The target is a DUF1642 domain-containing protein from Limosilactobacillus.

Target sequence: MKIKEAVNRIESTSKSMFAWEHEGYIHITFNTFTILVVPYEAKTMFDCHFVNPNLELPADVKAQISGIIGKFLRTPIKERYPEKKYRLRWIDYKHDIGDSFDSPETYLGRASDDCGGTYWTTYSIDGAETFTESELNQLKKDNPRLAPAIDAMKEPAEDKDE

Starting nanobody, numbered sequentially along the chain: QVKLEESGGGLVQAGRSLRLSCAASEHLSRFALMGWFRQAPGKERESVAVIRTKDDKTSYADSVKGRFTISRDNAKKTLYLQMNSLKPEDTAVYYCAAKDRSDYYFTSWGQGTQVTVSS

Here is the predicted structure of the unmutated complex.
């Protein structure tokens, strides 16, 4: 279970539940009362900060939160974080006209045809496909002739998590 | 260091409306939550309404649901409480408060504004 997924699941337990990520912690608030603060790298409930422990919560909400946090704590720490993503930088687009509103950077990505087939094409950064390290390794394994080119085109993508 | 200043309180007849304002010295998005609290004489302070600054998700006390509305205007750095169908039991000092993303408690508080609802 990733940090963002844990936050979203906690908030779904009640309309009055608020949760957010901040500086290595998940903050959990019921109405105006902080109830729990969970370090991203917590291993057990003993690493968590209980706040307002006498606050009455609905029993079903308390049980759901306990289940979500339990699953988060059993998740290996490395798996709690977003996987690093990459783009495949292609040949820059050239303009022969003196006015351009777009960046020249282009990226390789897959698209589907009407018959469910796939093909490769170029995108601007806004539409560019991102790949994990595992996905790129599989692509190189499936296409060993292209492995040096994939390594050469590989660029870190921006982290889109909050 | 953050200043919160309430206004809009006063004496009002039951069934009427008031709108409270809370002016902040900083942009509201710096806070995780903002809220309105109230304290009647001889009673403990209670939460009335809360809003998350990220997406305006709200939560209300049961006693005010359907009658009160929390909202904000980021450009004016102002939090609002629209209070409709006021009852004598709504009589209290109303406080604006804010919680930072790292805070366990609401740590920024206004001085309060008196709301008195007559029969």
């Amino acid at each position: 279970m990733k940090i963002k997924e844990a936050v979203n699941r906690i908030e779904s337990t009640s309309k009055s539940m608020f949760a957010w990520e901040h500086e290595g912690y998940i903050h959990i608030t019921f109405n105006t009362f902080t109830i729990l603060v969970v370090p991203y790298e917590a291993k057990t409930m003993f690493d968590c900060h209980f706040v307002n422990p006498n606050l009455e919560l609905p029993a079903d909400v308390k049980a759901q939160i306990s289940g979500i946090i339990g699953k988060f704590l059993r998740t290996p720490i490395k798996e709690r974080y977003p996987e690093k993503k990459y783009r495949l930088r292609w040949i820059d687009y050239k303009h022969d006209i003196g006015d351009s509103f777009d960046s020249p950077e282009t990226y390789l990505g897959r698209a589907s045809d009407d018959c469910g087939g796939t093909y490769w094409t170029t995108y601007s950064i806004d539409g560019a496909e991102t790949f994990t390290e595992s996905e790129l390794n599989q692509l190189k394994k499936d296409n060993p002739r292209l492995a040096p080119a994939i390594d050469a085109m590989k660029e870190p993508a921006e982290d889109k998590d909050e | 260091q953050v200043k919160l200043e309430e206004s809009g309180g006063g004496l009002v007849q039951a069934g009427r409306s008031l709108r409270l304002s809370c002016a902040a010295s900083e942009h509201l998005s710096r806070f995780a939550l903002m809220g309105w609290f109230r304290q009647a004489p001889g009673k403990e302070r209670e939460s009335v309404a809360v809003i998350r600054t990220k997406d305006d998700k709200t939560s209300y006390a049961d006693s005010v649901k359907g009658r009160f509305t929390i909202s904000r205007d980021n450009a004016k750095k102002t939090l609002y409480l629209q209070m409709n169908s006021l009852k004598p039991e709504d009589t209290a000092v109303y406080y604006c408060a804010a919680k930072d993303r790292s805070d366990y408690y609401f740590t920024s508080w206004g001085q309060g504004t008196q709301v008195t609802v007559s029969s």

All structures and binding outcomes here are predictions from modeling, not measurements.

## Step 1: K99H

In the binder's CDR3, K99 hydrogen-bonds to target T29 and T34. With histidine there, computed binding goes down sharply. H99 keeps the T34 bond and lies against target W20, but the T29 bond is gone, as are CDR2's bonds to the target backbone. The shorter, stiffer side chain probably cannot bridge the threonines as lysine does.

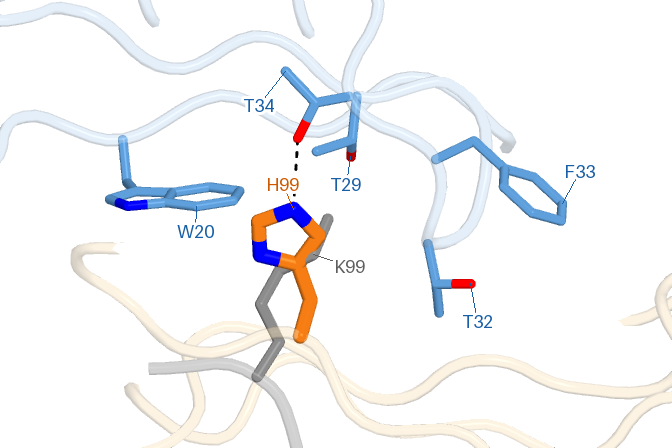
K99H near target W20, T29 and T34, with the old side chain in gray, the new one in orange and target residues in blue. These views use one predicted model apiece and draw its polar contacts as dashes; a bond that most other predictions lack is treated as absent in the text.

## Step 2: S29F+K99Q

Binder S29, in CDR1, has no stable contact with the target, while K99 links target T29 and T34. The pair scores far below the baseline, still the starting design. F29 makes no stable contact either, and Q99 bonds only to T34. The repeated loss of the T29 bond points to position 99, though the swaps are not separated.

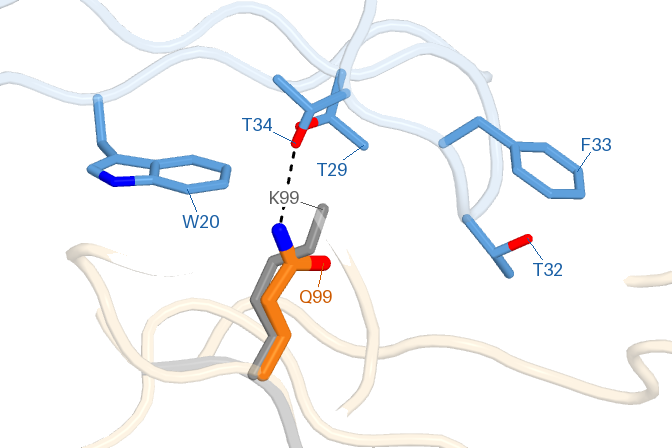
K99Q with target W20, T29, T32, F33 and T34.

## Step 3: R52P

CDR2 residue R52 forms a salt bridge with target E11, rests against F18 and hydrogen-bonds to the A19 backbone. Proline is predicted to impair binding severely. The variant cannot be placed on the target with confidence, so its contacts are unknown. Proline restricts the backbone and lacks an amide hydrogen, which may distort the start of CDR2.

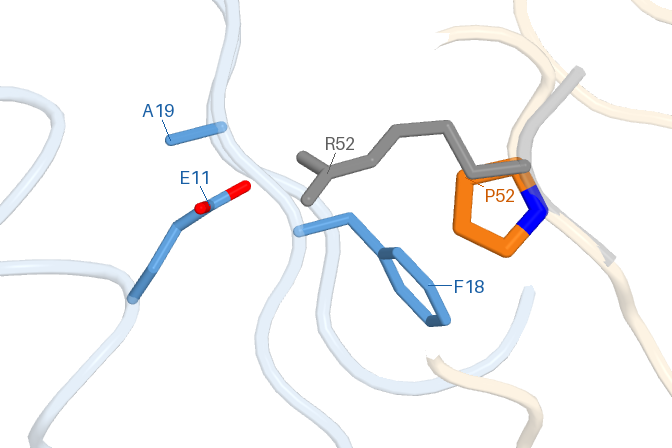
R52P, overlaid on the baseline pose, with target E11, F18 and A19.

## Step 4: A32I+F106Y

Binder A32 (CDR1) touches target W20, and binder F106 (CDR3) touches target T32. This variant ranks worse. Both contacts persist, and Y106 adds a hydrogen bond to the T32 backbone. However, binder R52 loses its bond to target A19, and binder K99 trades target T29 for the T32 backbone. Added bulk at either site may shift the binder enough to outweigh the new bonds.

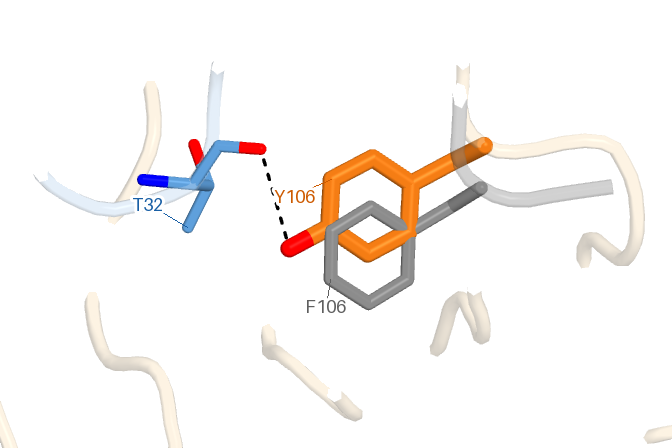
F106Y beside target T32.

## Step 5: L33P+Y105F

L33, in CDR1, sits against target F18, W20 and T29, while Y105, in CDR3, meets target V51. Predicted binding is greatly reduced, and no reliable pose emerges. Proline seems the more disruptive swap, since it alters the backbone while Y105F removes only a hydroxyl, but this step alone cannot assign the cause.

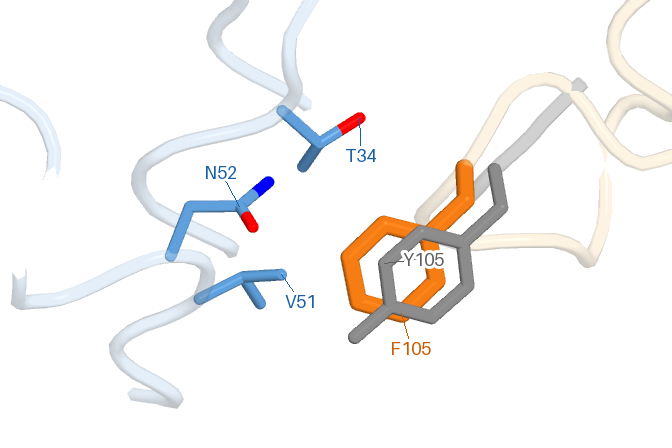
Y105F with target T34, V51 and N52.

## Step 6: F106L

The ring of binder F106 lies against target T32. With leucine in its place, the design scores below the baseline. L106 has no lasting target contact, and binder S59 loses its hold on target S16. Other binder residues gain contacts along target N31 to F33, so the smaller side chain may let the binder settle in a less favorable position.

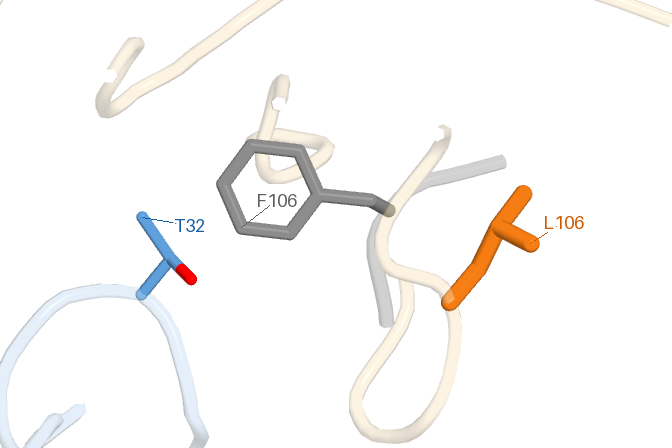
F106L beside target T32.

## Step 7: S29F+R101Y

Binder S29 makes no stable target contact. R101, in CDR3, lies against target W20 and H22 and bonds through its backbone to W20 and H27. Computed binding goes up, and both swaps enter the baseline. Y101 keeps the ring contacts and the W20 bond, though not the H27 bond, while F29 still does not engage the target. An aromatic side chain plausibly suits the tryptophan and histidine rings, but an indirect effect of F29 cannot be excluded.

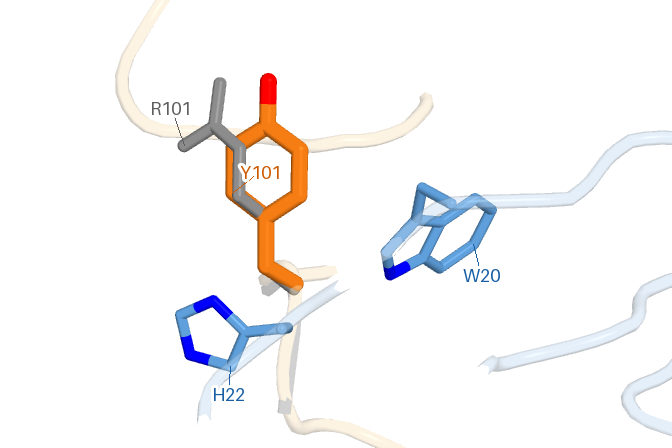
R101Y with target W20 and H22.

## Step 8: L33N+R52E

In the new baseline, binder L33 touches target F18 and W20, and binder R52 engages target E11, F18 and A19. The double swap ranks far worse and yields no trustworthy pose. Asparagine would put a polar group against aromatic rings, and glutamate would bring a negative charge toward E11. Either could account for the drop.

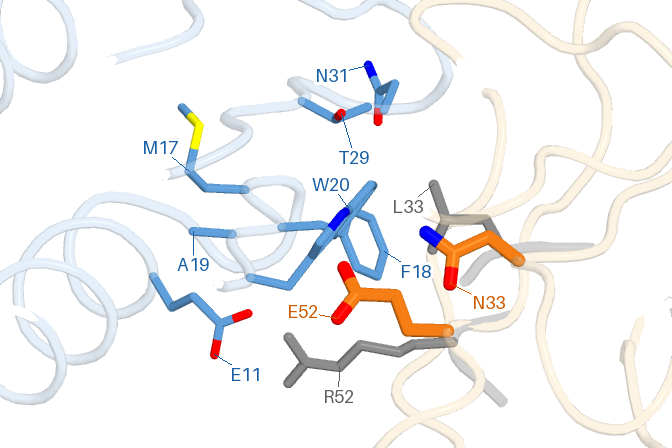
L33N+R52E, overlaid on the baseline pose, with target E11, F18, A19 and W20.

## Step 9: Y104Q

CDR3 residue Y104 contacts target V37 and V51, hydrogen-bonds to H49, and bonds through its backbone to T34. Glutamine scores far below the baseline. Q104 retains the T34 bond and the V51 contact but loses V37 and H49. Those losses may contribute, although they do not by themselves explain so large a fall.

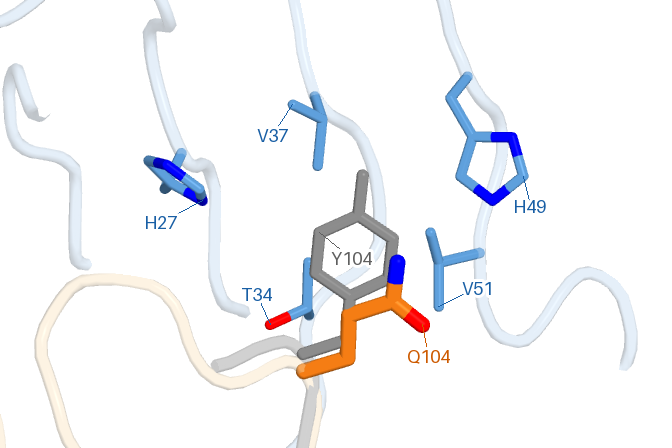
Y104Q with target T34, V37, H49 and V51.

## Step 10: Y101F+D103E

Binder Y101 rests against target W20 and H22, with a backbone bond to W20, and binder D103 only grazes target T34. Predicted binding is essentially unchanged, and neither swap is kept. F101 preserves the tyrosine's contacts and adds a backbone bond to target H27, while E103 remains peripheral. The hydroxyl at 101 thus appears dispensable, unless the swaps offset each other.

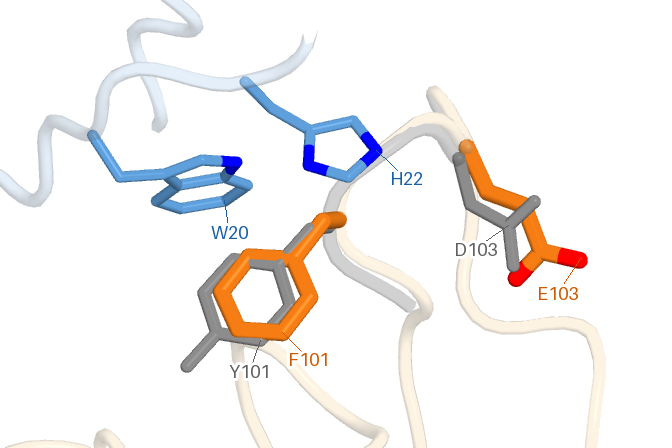
Y101F+D103E with target W20 and H22.

## Step 11: L33P

Binder L33, which lies against target F18 and W20, now becomes proline with no accompanying swap. Computed binding drops steeply, again without a dependable pose. L33P is therefore damaging by itself and could account for step 5, leaving the effect of Y105F unknown. Proline likely both disturbs the end of CDR1 and removes leucine's hydrophobic cover of the target rings.

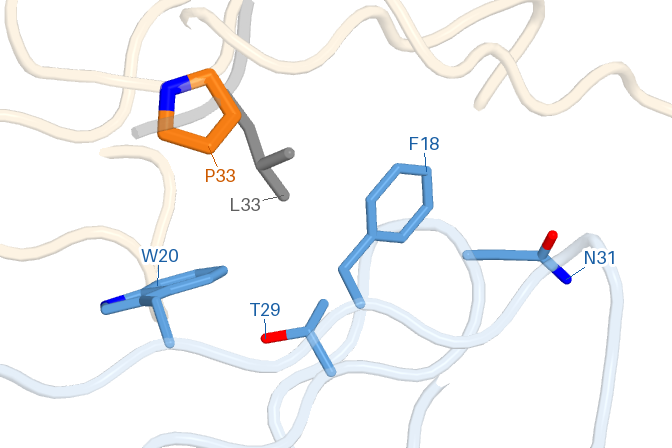
L33P, overlaid on the baseline pose, with target F18, W20, T29 and N31.

## Step 12: K57M

K57, in CDR2, hydrogen-bonds to the backbone of target M17 and runs alongside F18. Methionine is predicted to impair binding markedly. M57 keeps the F18 contact but not the M17 bond, and bonds from binder S59 to target N31 and from binder Y104 to target H49 also disappear. Since methionine resembles lysine in shape, the missing amino group is the likely cause.

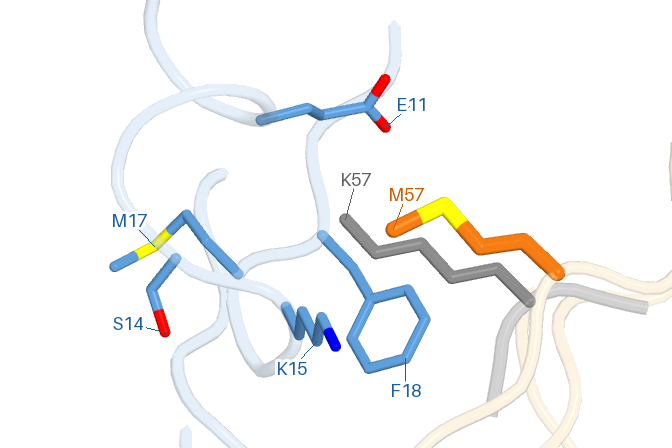
K57M with target E11, S14, K15, M17 and F18.

## Step 13: Y104P

Binder Y104 reaches target V37, H49 and V51, and its backbone bonds to T34. The proline variant ranks worse. P104 keeps the T34 bond and touches T34 and V51, but not V37 or H49. The surviving bond suggests that the loop can accommodate proline, and the lost reach may be the cost in this pose. The contacts do not show why it fares better than glutamine.

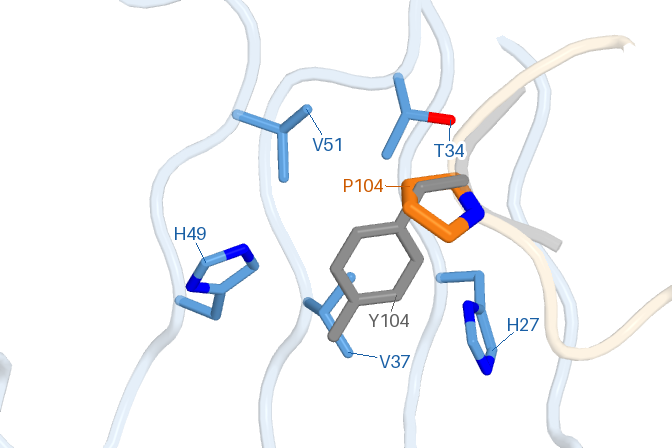
Y104P with target T34, V37, H49 and V51.

## Step 14: Y104R+F106R

These swaps replace binder Y104, which contacts target T34, V37, H49 and V51, and binder F106, which touches target T32. The variant scores about level with the baseline and is not carried forward. R104 touches target V37 and now lies against and bonds to target Y25, while R106 has no stable contact. Binder K57 loses target M17 and F18, and contacts appear along target N31 to F33. This looks like a shifted arrangement in which gains balance losses.

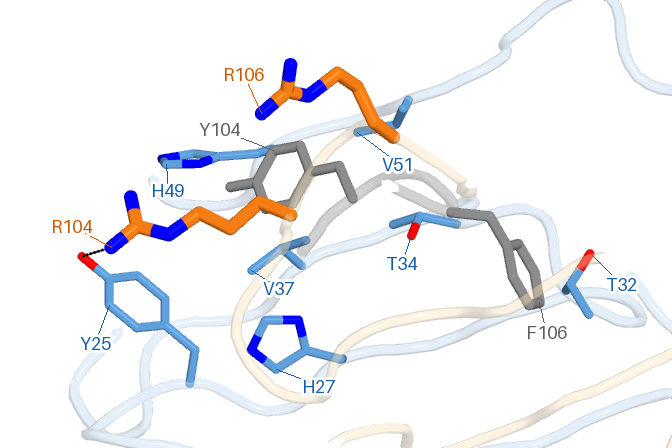
Y104R+F106R with target Y25, T32, T34, V37, H49 and V51.

## Step 15: Y104R

Arginine alone now replaces binder Y104, the partner of target T34, V37, H49 and V51. Predicted binding is reduced. R104 keeps the backbone bond to T34 and touches H49 and V51, but lacks the H49 hydrogen bond and reaches neither V37 nor Y25. F106R therefore seems to have compensated in step 14, perhaps by letting the loop turn toward Y25.

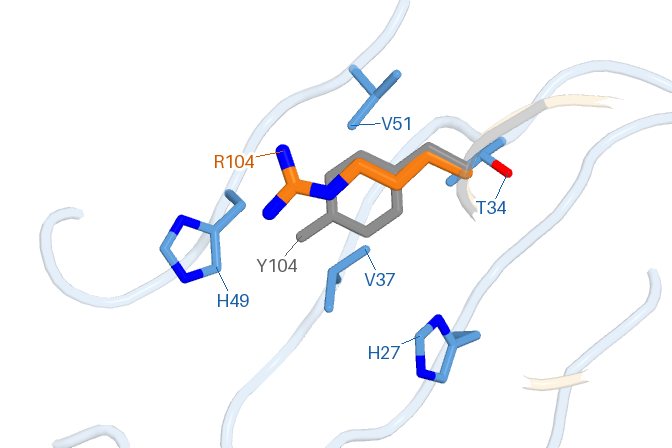
Y104R with target T34, V37, H49 and V51.

## Step 16: R52S

Binder R52 supplies the salt bridge to target E11, a bond to the A19 backbone and contact with F18. With serine, predicted binding is improved, and R52S joins the baseline. S52 touches only F18, but binder K54 takes over the E11 and A19 interactions and also lies against target W20. The small residue probably makes room for this lysine, a gain that appears to outweigh lost bonds from binder S59 to target N31 and from binder Y101 to target W20.

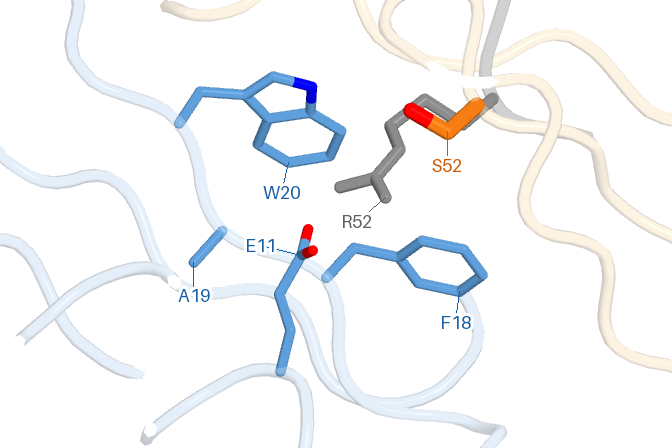
R52S with target E11, F18, A19 and W20.

## Step 17: Y104D

In this baseline, binder Y104 touches target T34 and V51 and shares a main-chain hydrogen bond with T34, without reaching V37 or H49. Aspartate leaves computed binding about the same, so tyrosine stays. D104 keeps the main-chain bond and the V51 contact, while binder Y101 and Y105 gain contacts with target H27 and T32, respectively. The ring may matter less in this pose, where it was already doing less.

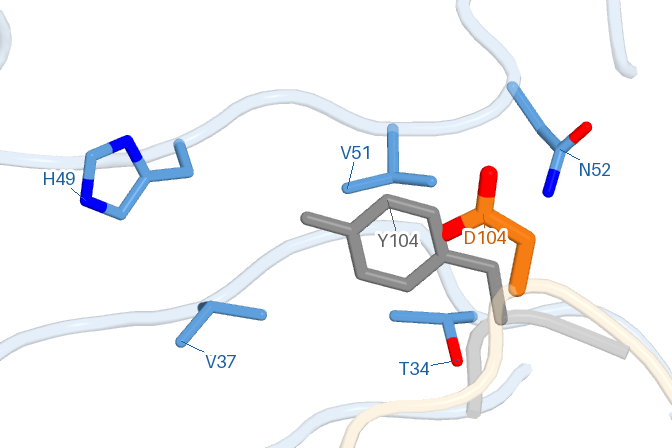
Y104D with target T34, V37, H49, V51 and N52.

## Step 18: S59G+Y101N

S59, in CDR2, bonds to target S16 and touches F18. Binder Y101 lies against target W20 and H22, with a backbone bond to H27. Together the swaps rank far worse. G59 loses the S16 bond and only brushes target K15 and F18. N101 still touches H22 and bonds through its backbone to W20, but no longer rests against that ring. Either the lost serine hydroxyl or the lost aromatic surface could be responsible.

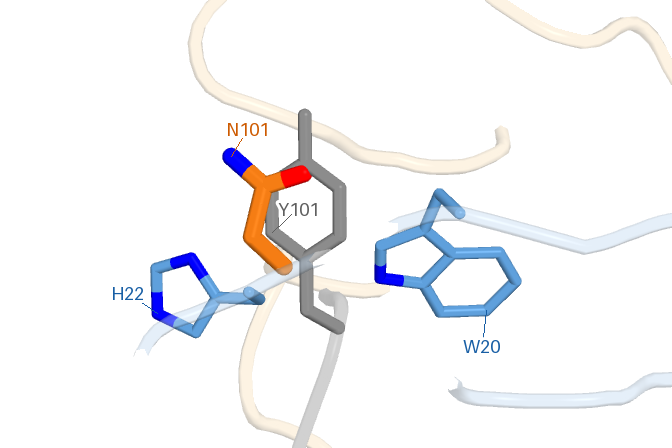
Y101N with target W20 and H22.

## The resulting design

The best design overall is that of step 16, carrying S29F+R52S+R101Y. It ranks better than the start, and its modeled interface is moderately confident.

Final sequence: QVKLEESGGGLVQAGRSLRLSCAASEHLFRFALMGWFRQAPGKERESVAVISTKDDKTSYADSVKGRFTISRDNAKKTLYLQMNSLKPEDTAVYYCAAKDYSDYYFTSWGQGTQVTVSS

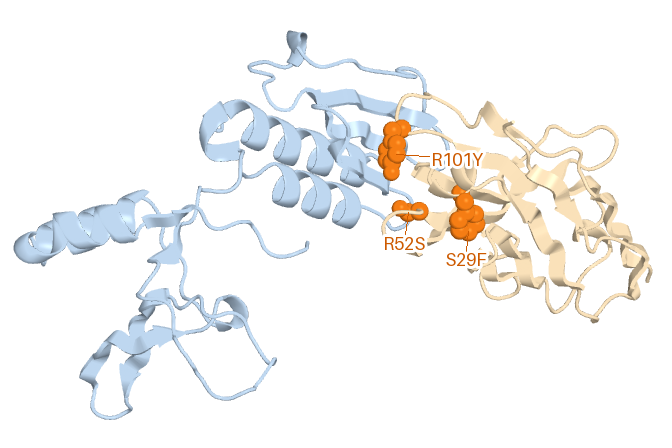
The final complex, with the target in pale blue, the binder in pale orange and side chains that differ from the start as orange spheres.

## What the predictions favor

The predictions favor covering target F18 and W20 with the binder's A32, L33, V50 and an aromatic residue at 101, which also meets target H22. Tyrosine and phenylalanine appear interchangeable there, though neither was tested alone.

Around this patch, they favor long, positively charged hydrogen-bond donors. Binder K99 bridges target T29 and T34, and binder K57 bonds to the target backbone at E11, S14 and M17. Target E11 appears best served by binder K54, with a small serine at 52 leaving it room. Binder D55 also lies near E11, a like-charge pairing that remains untested.

At the edges, binder S59 bonds to target S16, and binder F106 rests against target T32. The backbone of binder 104 pairs with target T34, and no replacement there improves on tyrosine, although the final pose tolerates aspartate.

The predictions argue against proline at binder 33 or 52, replacing K57 or K99 with uncharged residues, glutamine at 104 and leucine at 106. With less certainty, because these swaps came in pairs, they also disfavor a polar residue at 33, an acid at 52, and small replacements at 59 or 101.